# Minibinder mutations at a Bacillus aminotransferase surface

A phenylalanine on a short helix marks this site on a class IV aminotransferase from Bacillus. With neighbouring leucines it forms a hydrophobic patch, edged by lysine, arginine and histidine, which a helical 93-residue minibinder covers. All structures and binding effects described here are computed, and none is measured.

Target sequence: TVPAEKEGVILQVRRNTPEGPFRLKSHHFLNNLYGKRELGHDAAKEGIFLTEGGAVAEGIVSNIFWRKDGCVYTPSLDTGILDGVTRRYVIERLADMGIEVIQGVYPLEELLFADEAWMTNSVQEIVPFRRIGSTEFPGKDGNLSKRLQEAYTNDRKAAKDYI

Starting binder: GHAKVLAYLSIGAQIFALLANGEAEKQPARFDSLVARIDRVEEALSDEELELVIPVMERFNREFGPDADPLPQNVDPDDSRATMRRYLAELLQ

Backbone model:
């Protein structure tokens, strides 16, 4: 089963950006495998890659979001990350709620100083972090991530009803 | 057997072909589905299986990955899968 919350582990292995035909892709098979080797086997953990320059990139199997005050942030595609389907959903859904997701290049401390953080992927959907490194977060008690997962669940059920 | 390792390599070959041929953006649902599938397999790999997959993918990436010279063109995923399986077989000898 999917854990209700995750511990984020900042990986020493950095996310690379390939040249040539792979430049627009954030998922690199070998880089992921090295990340998985570093992270180990624990369903309650997600490894978080930084770029070579130290900016927040993405998780091994996820995209990363955080909220500070009334603003939501996520790394921009210029960091070389995967433009995941659930990432796109969250950006669109927050816009519908009147919240613009600010996309950029952010040092790790911006994530660590956040009020709330969560990961996204198509299998686990929206999962909050209870901790990243030594920094504590609200986890499953986070208001915005909970609202997003409720909306995702409702949208998924509605789509099944129309097919 | 090595069922999960073989599943990983098979899905990886399909993703590699979509990326190398510039088709991933043209087939976003297929690309997203393959990514979800390989992520599930990756999560299930044991330490022993991971240590089989890594050297296979290291060798494949050197010859065909983003740093290859020349870069691969017109990739057939069946050829990529066969190559990866051959690398695995050689590793296990």
């Amino acid at each position: 089963t999917v854990p209700a919350e995750k511990e984020g582990v900042i990986l020493q292995v950095r996310r690379n950006t390939p040249e040539g035909p792979f430049r627009l892709k954030s998922h690199h098979f070998l880089n992921n495998l090295y990340g998985k080797r570093e992270l180990g086997h624990d369903a309650a953990k997600e490894g978080i890659f930084l770029t070579e320059g130290g900016a927040v990139a993405e998780g091994i199997v996820s995209n990363i979001f955080w909220r500070k005050d009334g603003c939501v942030y996520t790394p921009s595609l210029d960091t070389g990350i995967l433009d995941g389907v659930t990432r796109r959903y969250v950006i669109e859904r927050l816009a519908d709620m009147g919240i613009e997701v600010i996309q950029g290049v952010y040092p790790l401390e911006e994530l660590l100083f956040a009020d709330e953080a969560w990961m996204t992927n198509s299998v686990q959907e929206i999962v909050p972090f209870r901790r990243i490194g030594s920094t504590e977060f609200p986890g499953k008690d986070g208001n915005l991530s909970k609202r997003l997962q409720e909306a995702y669940t409702n949208d998924r059920k509605a789509a099944k009803d129309y097919i | 057997g090595h069922a999960k390792v073989l599943a990983y390599l098979s899905i990886g070959a399909q993703i590699f072909a979509l990326l190398a041929n510039g088709e991933a953006e043209k087939q976003p649902a297929r690309f997203d589905s393959l990514v979800a599938r390989i992520d599930r397999v990756e999560e299930a790999l044991s330490d022993e299986e991971l240590e089989l997959v890594i050297p296979v993918m290291e060798r494949f990436n050197r010859e065909f990955g983003p740093d290859a010279d020349p870069l691969p063109q017109n990739v057939d995923p069946d050829d990529s899968r066969a190559t990866m399986r051959r690398y695995l077989a050689e590793l296990l000898q």

Target residues are always marked as such, and all others belong to the binder.

## Step 1: Position 45

The binder with leucine 45 to threonine should bind far less avidly than the starting design. Leu45, in a loop, hydrogen bonds through its backbone to target His41, and the mutant has no reliable placement. Threonine's branching near the backbone may distort this loop.

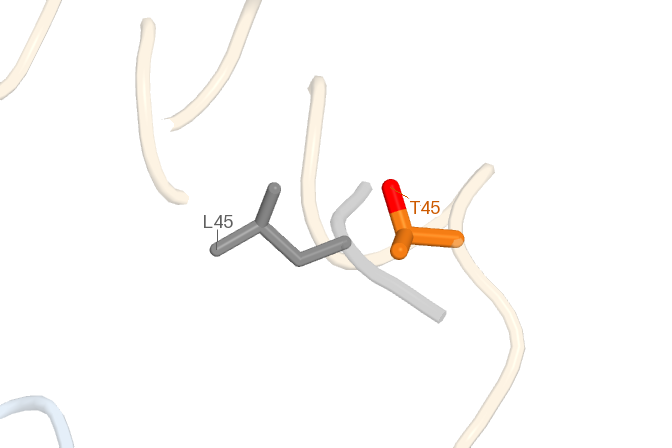
Leucine 45 to threonine, with the old side chain gray and the new one orange; target residues, otherwise blue, are too distant to appear. These views use one predicted model apiece and draw its polar contacts as dashes; the text goes by what most predictions agree on, which may be fewer bonds.

## Step 2: Positions 20, 57 and 64

Following alanine 20 to leucine, methionine 57 to tyrosine and phenylalanine 64 to tryptophan, the binder is predicted to bind far less tightly. Met57 lies against target Phe29 and Leu33, while Ala20 and Phe64 graze target Phe22. Three larger side chains may crowd the interface, but the mutant's position is uncertain and none can be blamed alone.

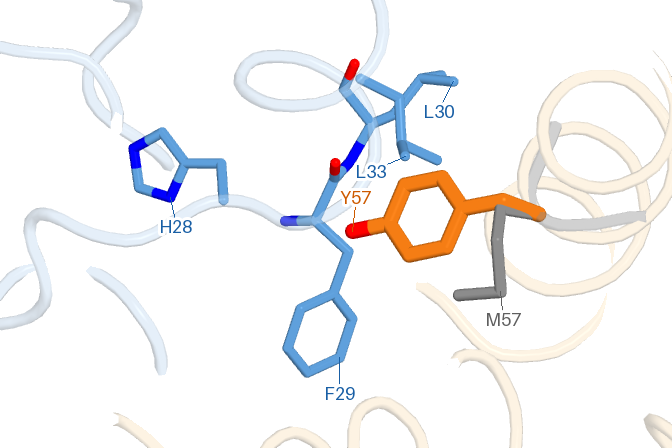
Methionine 57 to tyrosine, overlaid on the earlier pose, with target His28, Phe29, Leu30 and Leu33.

## Step 3: Positions 47, 58 and 64

Mutating aspartate 47 to glutamate, glutamate 58 to glutamine and phenylalanine 64 to tyrosine makes predicted binding weaker. Asp47 hydrogen bonds to target His41, and Glu58 to target Tyr34. These bonds may be sensitive to length and charge, though no dependable model of the mutant shows this.

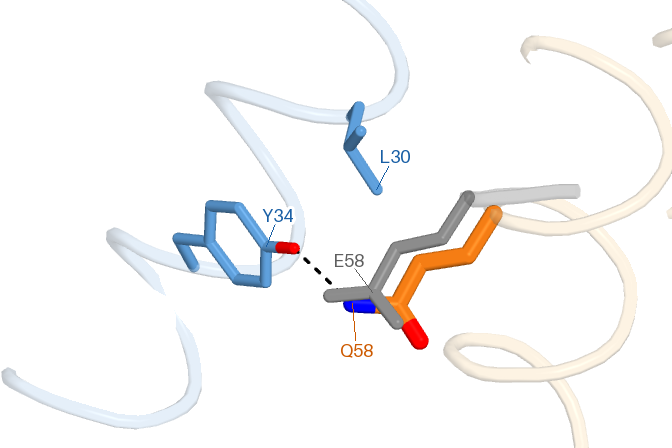
Glutamate 58 to glutamine, with target Leu30 and Tyr34.

## Step 4: Position 16

With phenylalanine 16 to leucine, the binder should bind much less avidly than the running best. Phe16 rests against target Phe22, whereas the mutant finds no convincing fit. Leucine keeps the hydrophobicity but probably cannot replace the broad contact between aromatic rings.

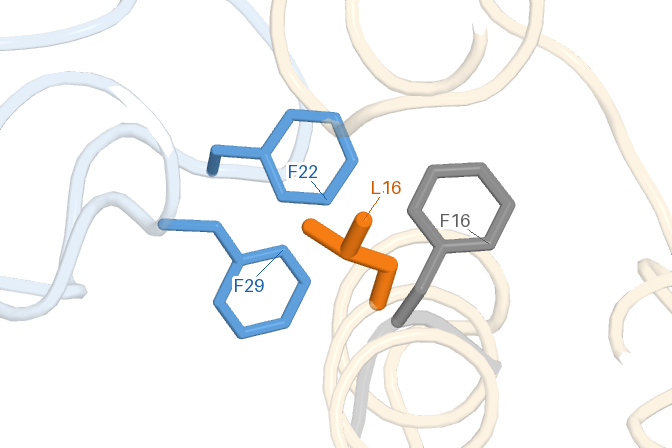
Phenylalanine 16 to leucine, overlaid on the earlier pose, with target Phe22 and Phe29.

## Step 5: Position 20

After alanine 20 to tryptophan, the binder is expected to bind less tightly. Ala20 only brushes target Phe22, and the mutant cannot be placed with confidence. There may be too little room for an indole. The starting design remains the running best.

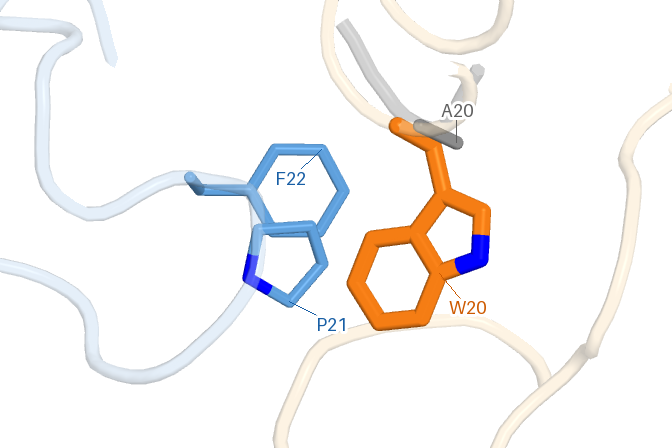
Alanine 20 to tryptophan, overlaid on the earlier pose, with target Pro21 and Phe22.

## Step 6: Position 19

Leucine 19 to glutamine makes predicted binding stronger, and is carried forward. In the first helix, Leu19 touches target Phe22. Gln19 lies along target Leu24 and Lys25 and hydrogen bonds to the backbone of target Lys25 and Ser26, while Glu43 gains a bond to target Gln124. In this design, the amide seems to help by satisfying exposed backbone groups.

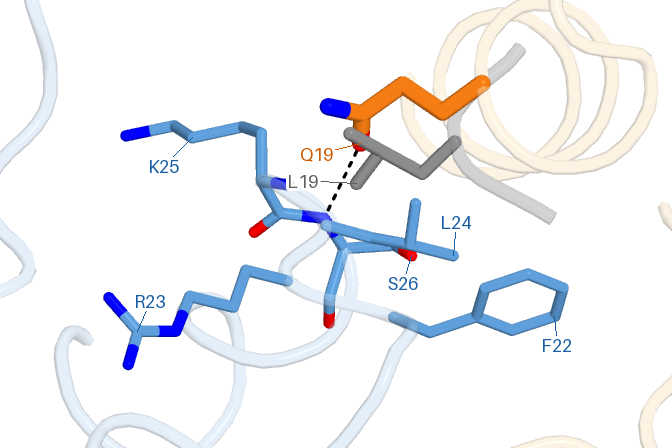
Leucine 19 to glutamine, with target Phe22 through Ser26.

## Step 7: Position 58

The binder with glutamate 58 to valine should bind less avidly than the running best. Valine keeps the contact with target Leu30 but cannot hydrogen bond to target Tyr34, which probably contributes to the decline. Glu43 also loses its bond to target Gln124, and Leu50 its contact with target Lys36.

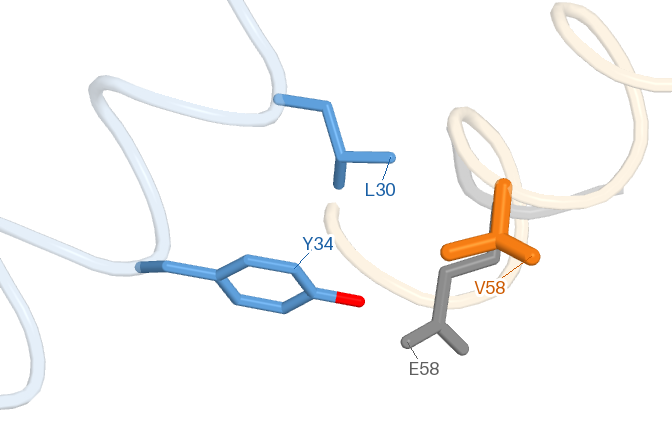
Glutamate 58 to valine, with target Leu30 and Tyr34.

## Step 8: Position 51

Following glutamate 51 to aspartate, the binder is predicted to bind about as tightly as the running best, which stays unchanged. The shorter acid loses the salt bridge to target Arg37. Either that bridge adds little, or new contacts compensate, including Glu42 with target Asn32 and Pro66 with target Ser26.

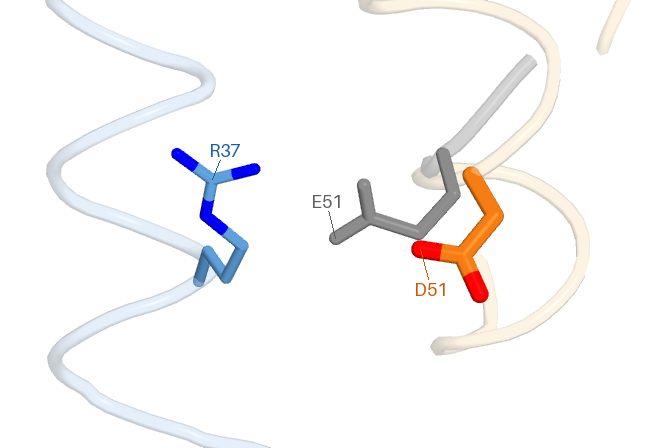
Glutamate 51 to aspartate, with target Arg37.

## Step 9: Positions 12 and 13

Glycine 12 to tyrosine together with alanine 13 to glycine strengthens computed binding, and both are kept. Gly12 hardly reaches target Phe29, whereas Tyr12 lays a ring against it. Met57 gains contact with target Leu30, although Glu43 loses its bond to target Gln124. Position 13 makes no lasting contact either way, so tyrosine is the likelier contributor, but its effect is not isolated.

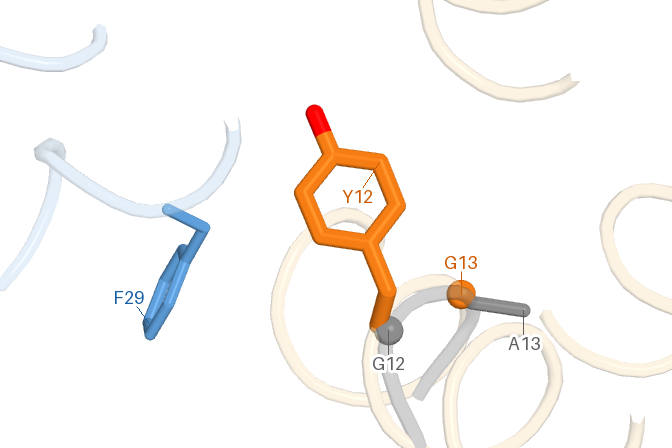
Glycine 12 to tyrosine and alanine 13 to glycine, with target Phe29 and the old binder overlaid on the new pose.

## Step 10: Positions 20 and 45

With alanine 20 to glutamate and leucine 45 to tyrosine, the binder should bind far less avidly than the running best. Ala20 by now sits against target Phe22, a contact Glu20 lacks. Tyr45 reaches target Leu33 and makes a backbone hydrogen bond to target His41, but the whole binder shifts. Either charge beside an aromatic ring or bulk in the loop could be responsible.

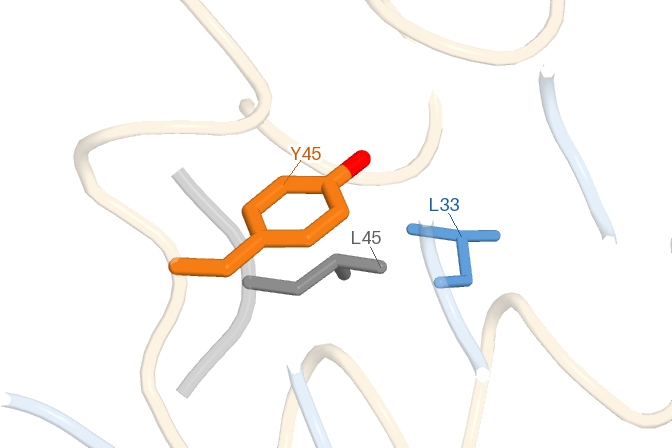
Leucine 45 to tyrosine, with target Leu33.

## Step 11: Positions 25, 42 and 84

After glutamate 25 to glycine, glutamate 42 to phenylalanine and methionine 84 to leucine, the binder is expected to bind much less tightly. Of the original three, only Glu42 steadily engages the target, hydrogen bonding to its Asn32 and touching its Leu33 and Lys36. The mutant has no trustworthy pose, so crowding at position 42 cannot be separated from effects on the binder's fold.

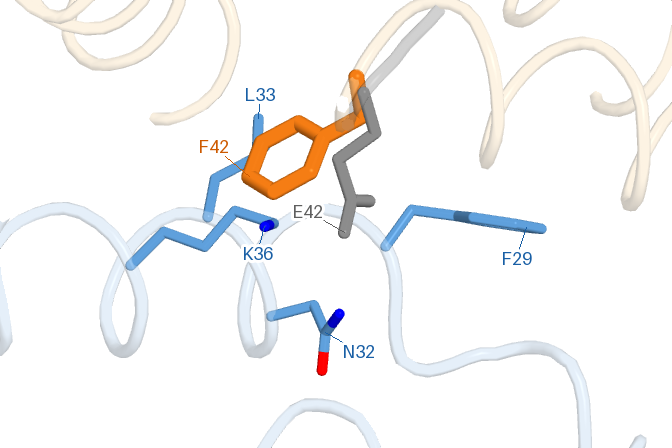
Glutamate 42 to phenylalanine, overlaid on the earlier pose, with target Phe29, Asn32, Leu33 and Lys36.

## Step 12: Position 42

Glutamate 42 to leucine makes predicted binding far stronger, giving a new running best. Leu42, in the second helix, gives up the bond to target Asn32 but still lies against target Lys36. Elsewhere, Tyr8 and Gln19 gain hydrogen bonds to the backbone of target Phe29 and Ser26, respectively. Leucine probably spares the cost of stripping water from a carboxylate beside the hydrophobic patch.

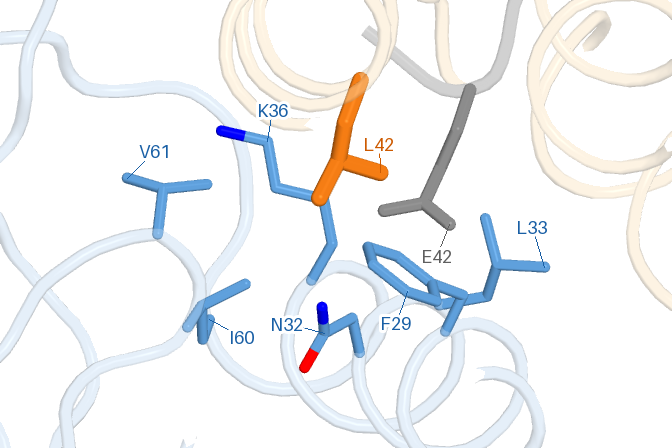
Glutamate 42 to leucine, with target Phe29, Asn32, Leu33, Lys36, Ile60 and Val61.

## Step 13: Positions 8 and 71

The binder with tyrosine 8 to leucine and leucine 71 to tyrosine should bind about as avidly as the running best, and neither mutation is kept. Leu8 touches target Phe29 but lacks the hydroxyl to bond to its backbone. Loop position 71 trades contact with target Phe22 for packing and a hydrogen bond with target His27. Gains and losses may cancel.

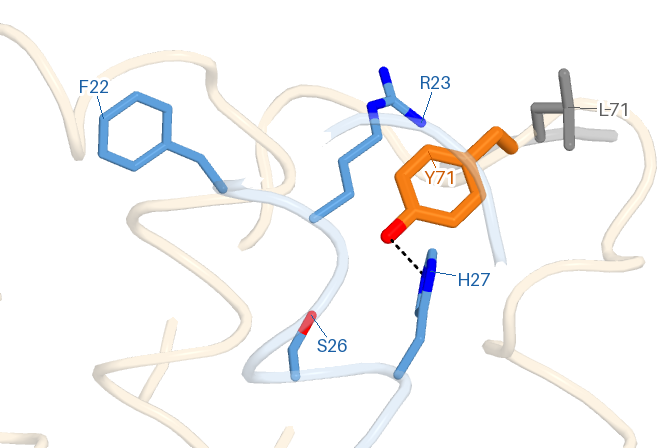
Leucine 71 to tyrosine, with target Phe22, Arg23, Ser26 and His27.

## Step 14: Position 66

Following proline 66 to glutamate, the binder is predicted to bind far less tightly. Pro66 leans on target His27, while Glu66 holds no steady contact. Hydrogen bonds from Gln19 to target Ser26 and from Asp47 to target His41 also disappear. Proline's rigid ring may shape a loop that helps seat the whole binder.

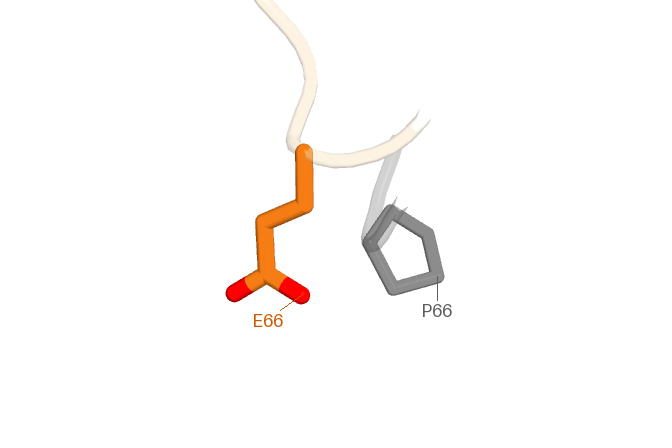
Proline 66 to glutamate, with the old binder overlaid on the new pose and no target residue near enough to draw.

## Step 15: Positions 20 and 58

Alanine 20 to leucine with glutamate 58 to tyrosine makes computed binding much weaker. Ala20 skims target Leu24, and Glu58 rests on target Leu30 and Tyr34, hydrogen bonding to the latter. The mutant's placement is unresolved. Added bulk at either position, or loss of the carboxylate, could explain the result.

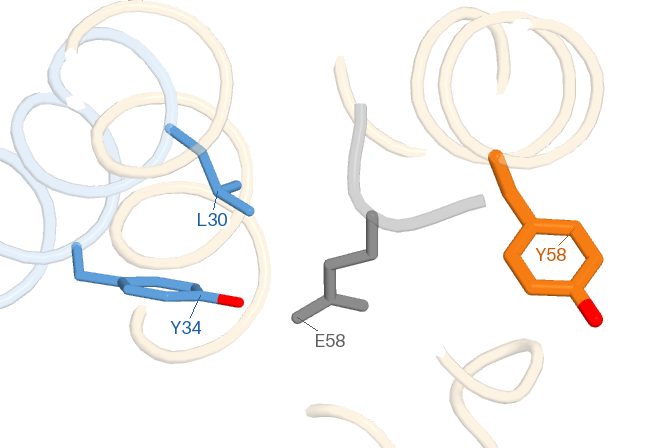
Glutamate 58 to tyrosine, overlaid on the earlier pose, with target Leu30 and Tyr34.

## Step 16: Positions 6, 19 and 79

With leucine 6 to glutamate, glutamine 19 to leucine and aspartate 79 to glutamate, the binder should bind more avidly than the running best, and all three are kept. Position 19 gives up its hydrogen bonds to target Ser26 but joins Phe16 and Ala20 in regaining contact with target Phe22. Tyr12 now bonds to the backbone of target Ser26.

Tyr12, absent in step 6, may take over glutamine's polar role and so let leucine suit this position. Positions 6 and 79 have no steady target contact, but indirect contributions cannot be excluded.

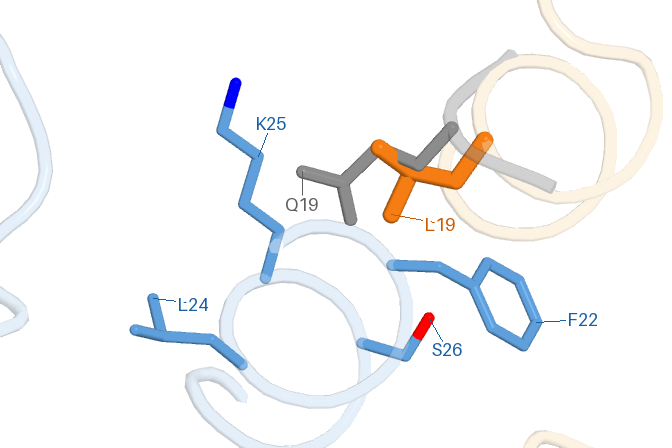
Glutamine 19 to leucine, with target Phe22, Leu24, Lys25 and Ser26.

## Step 17: Positions 42 and 50

After leucine 42 to isoleucine and leucine 50 to valine, the binder is expected to bind about as tightly as the running best, so neither is kept. Both positions lose target Leu33 but retain target Lys36, and Ile42 reaches target Val61. A salt bridge forms between Glu43 and target Lys6 as the one between Glu51 and target Arg37 breaks. This region seems to tolerate modest changes in aliphatic shape.

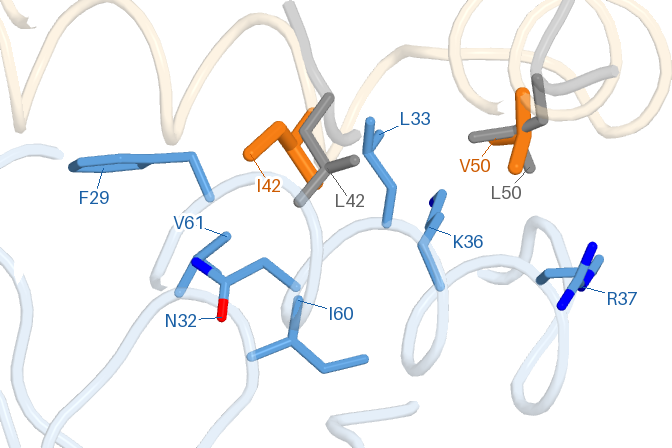
Leucine 42 to isoleucine and leucine 50 to valine, with target residues including Leu33, Lys36, Arg37 and Val61.

## What this target wants

The overall best design comes from step 16 and is predicted to bind far more strongly than the start. It carries leucine 6 to glutamate, glycine 12 to tyrosine, alanine 13 to glycine, glutamate 42 to leucine and aspartate 79 to glutamate.

Final binder: GHAKVEAYLSIYGQIFALLANGEAEKQPARFDSLVARIDRVLEALSDEELELVIPVMERFNREFGPDADPLPQNVDPDESRATMRRYLAELLQ

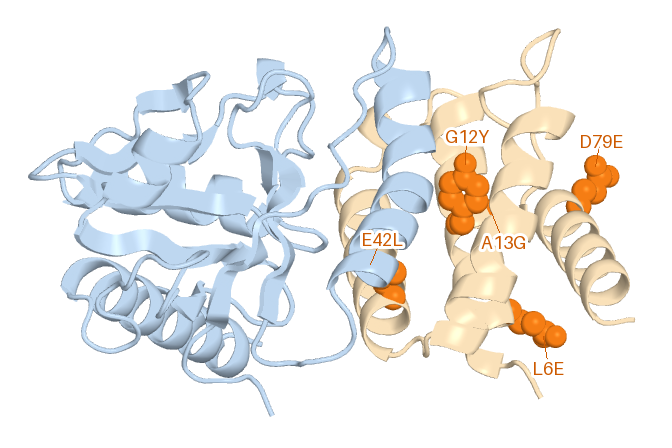
The final complex, with the target pale blue, the binder pale orange and side chains that differ from the start as orange spheres.

The predictions favor a hydrophobic centre. Tyr12, Ile15, Val35, Ile38 and Met57 surround target Phe29, while Leu42, Leu50, Val53 and Ile54 cover target Leu33. The clearest single gain comes from replacing the acid at position 42 with a medium-sized aliphatic side chain. Near target Phe22, the preference is for an aromatic ring at 16 and a small residue at 20, with the choice of leucine or glutamine at 19 apparently depending on context.

At the rim, the models favor Pro66 beside target His27, Leu45 beside target His41, and Glu58 hydrogen bonding to target Tyr34. The Glu51 salt bridge appears dispensable. Mutations to avoid include leucine at 16, threonine at 45, valine at 58 and glutamate at 66. Every variant that enlarges position 20 also weakens predicted binding, although only tryptophan is tested alone.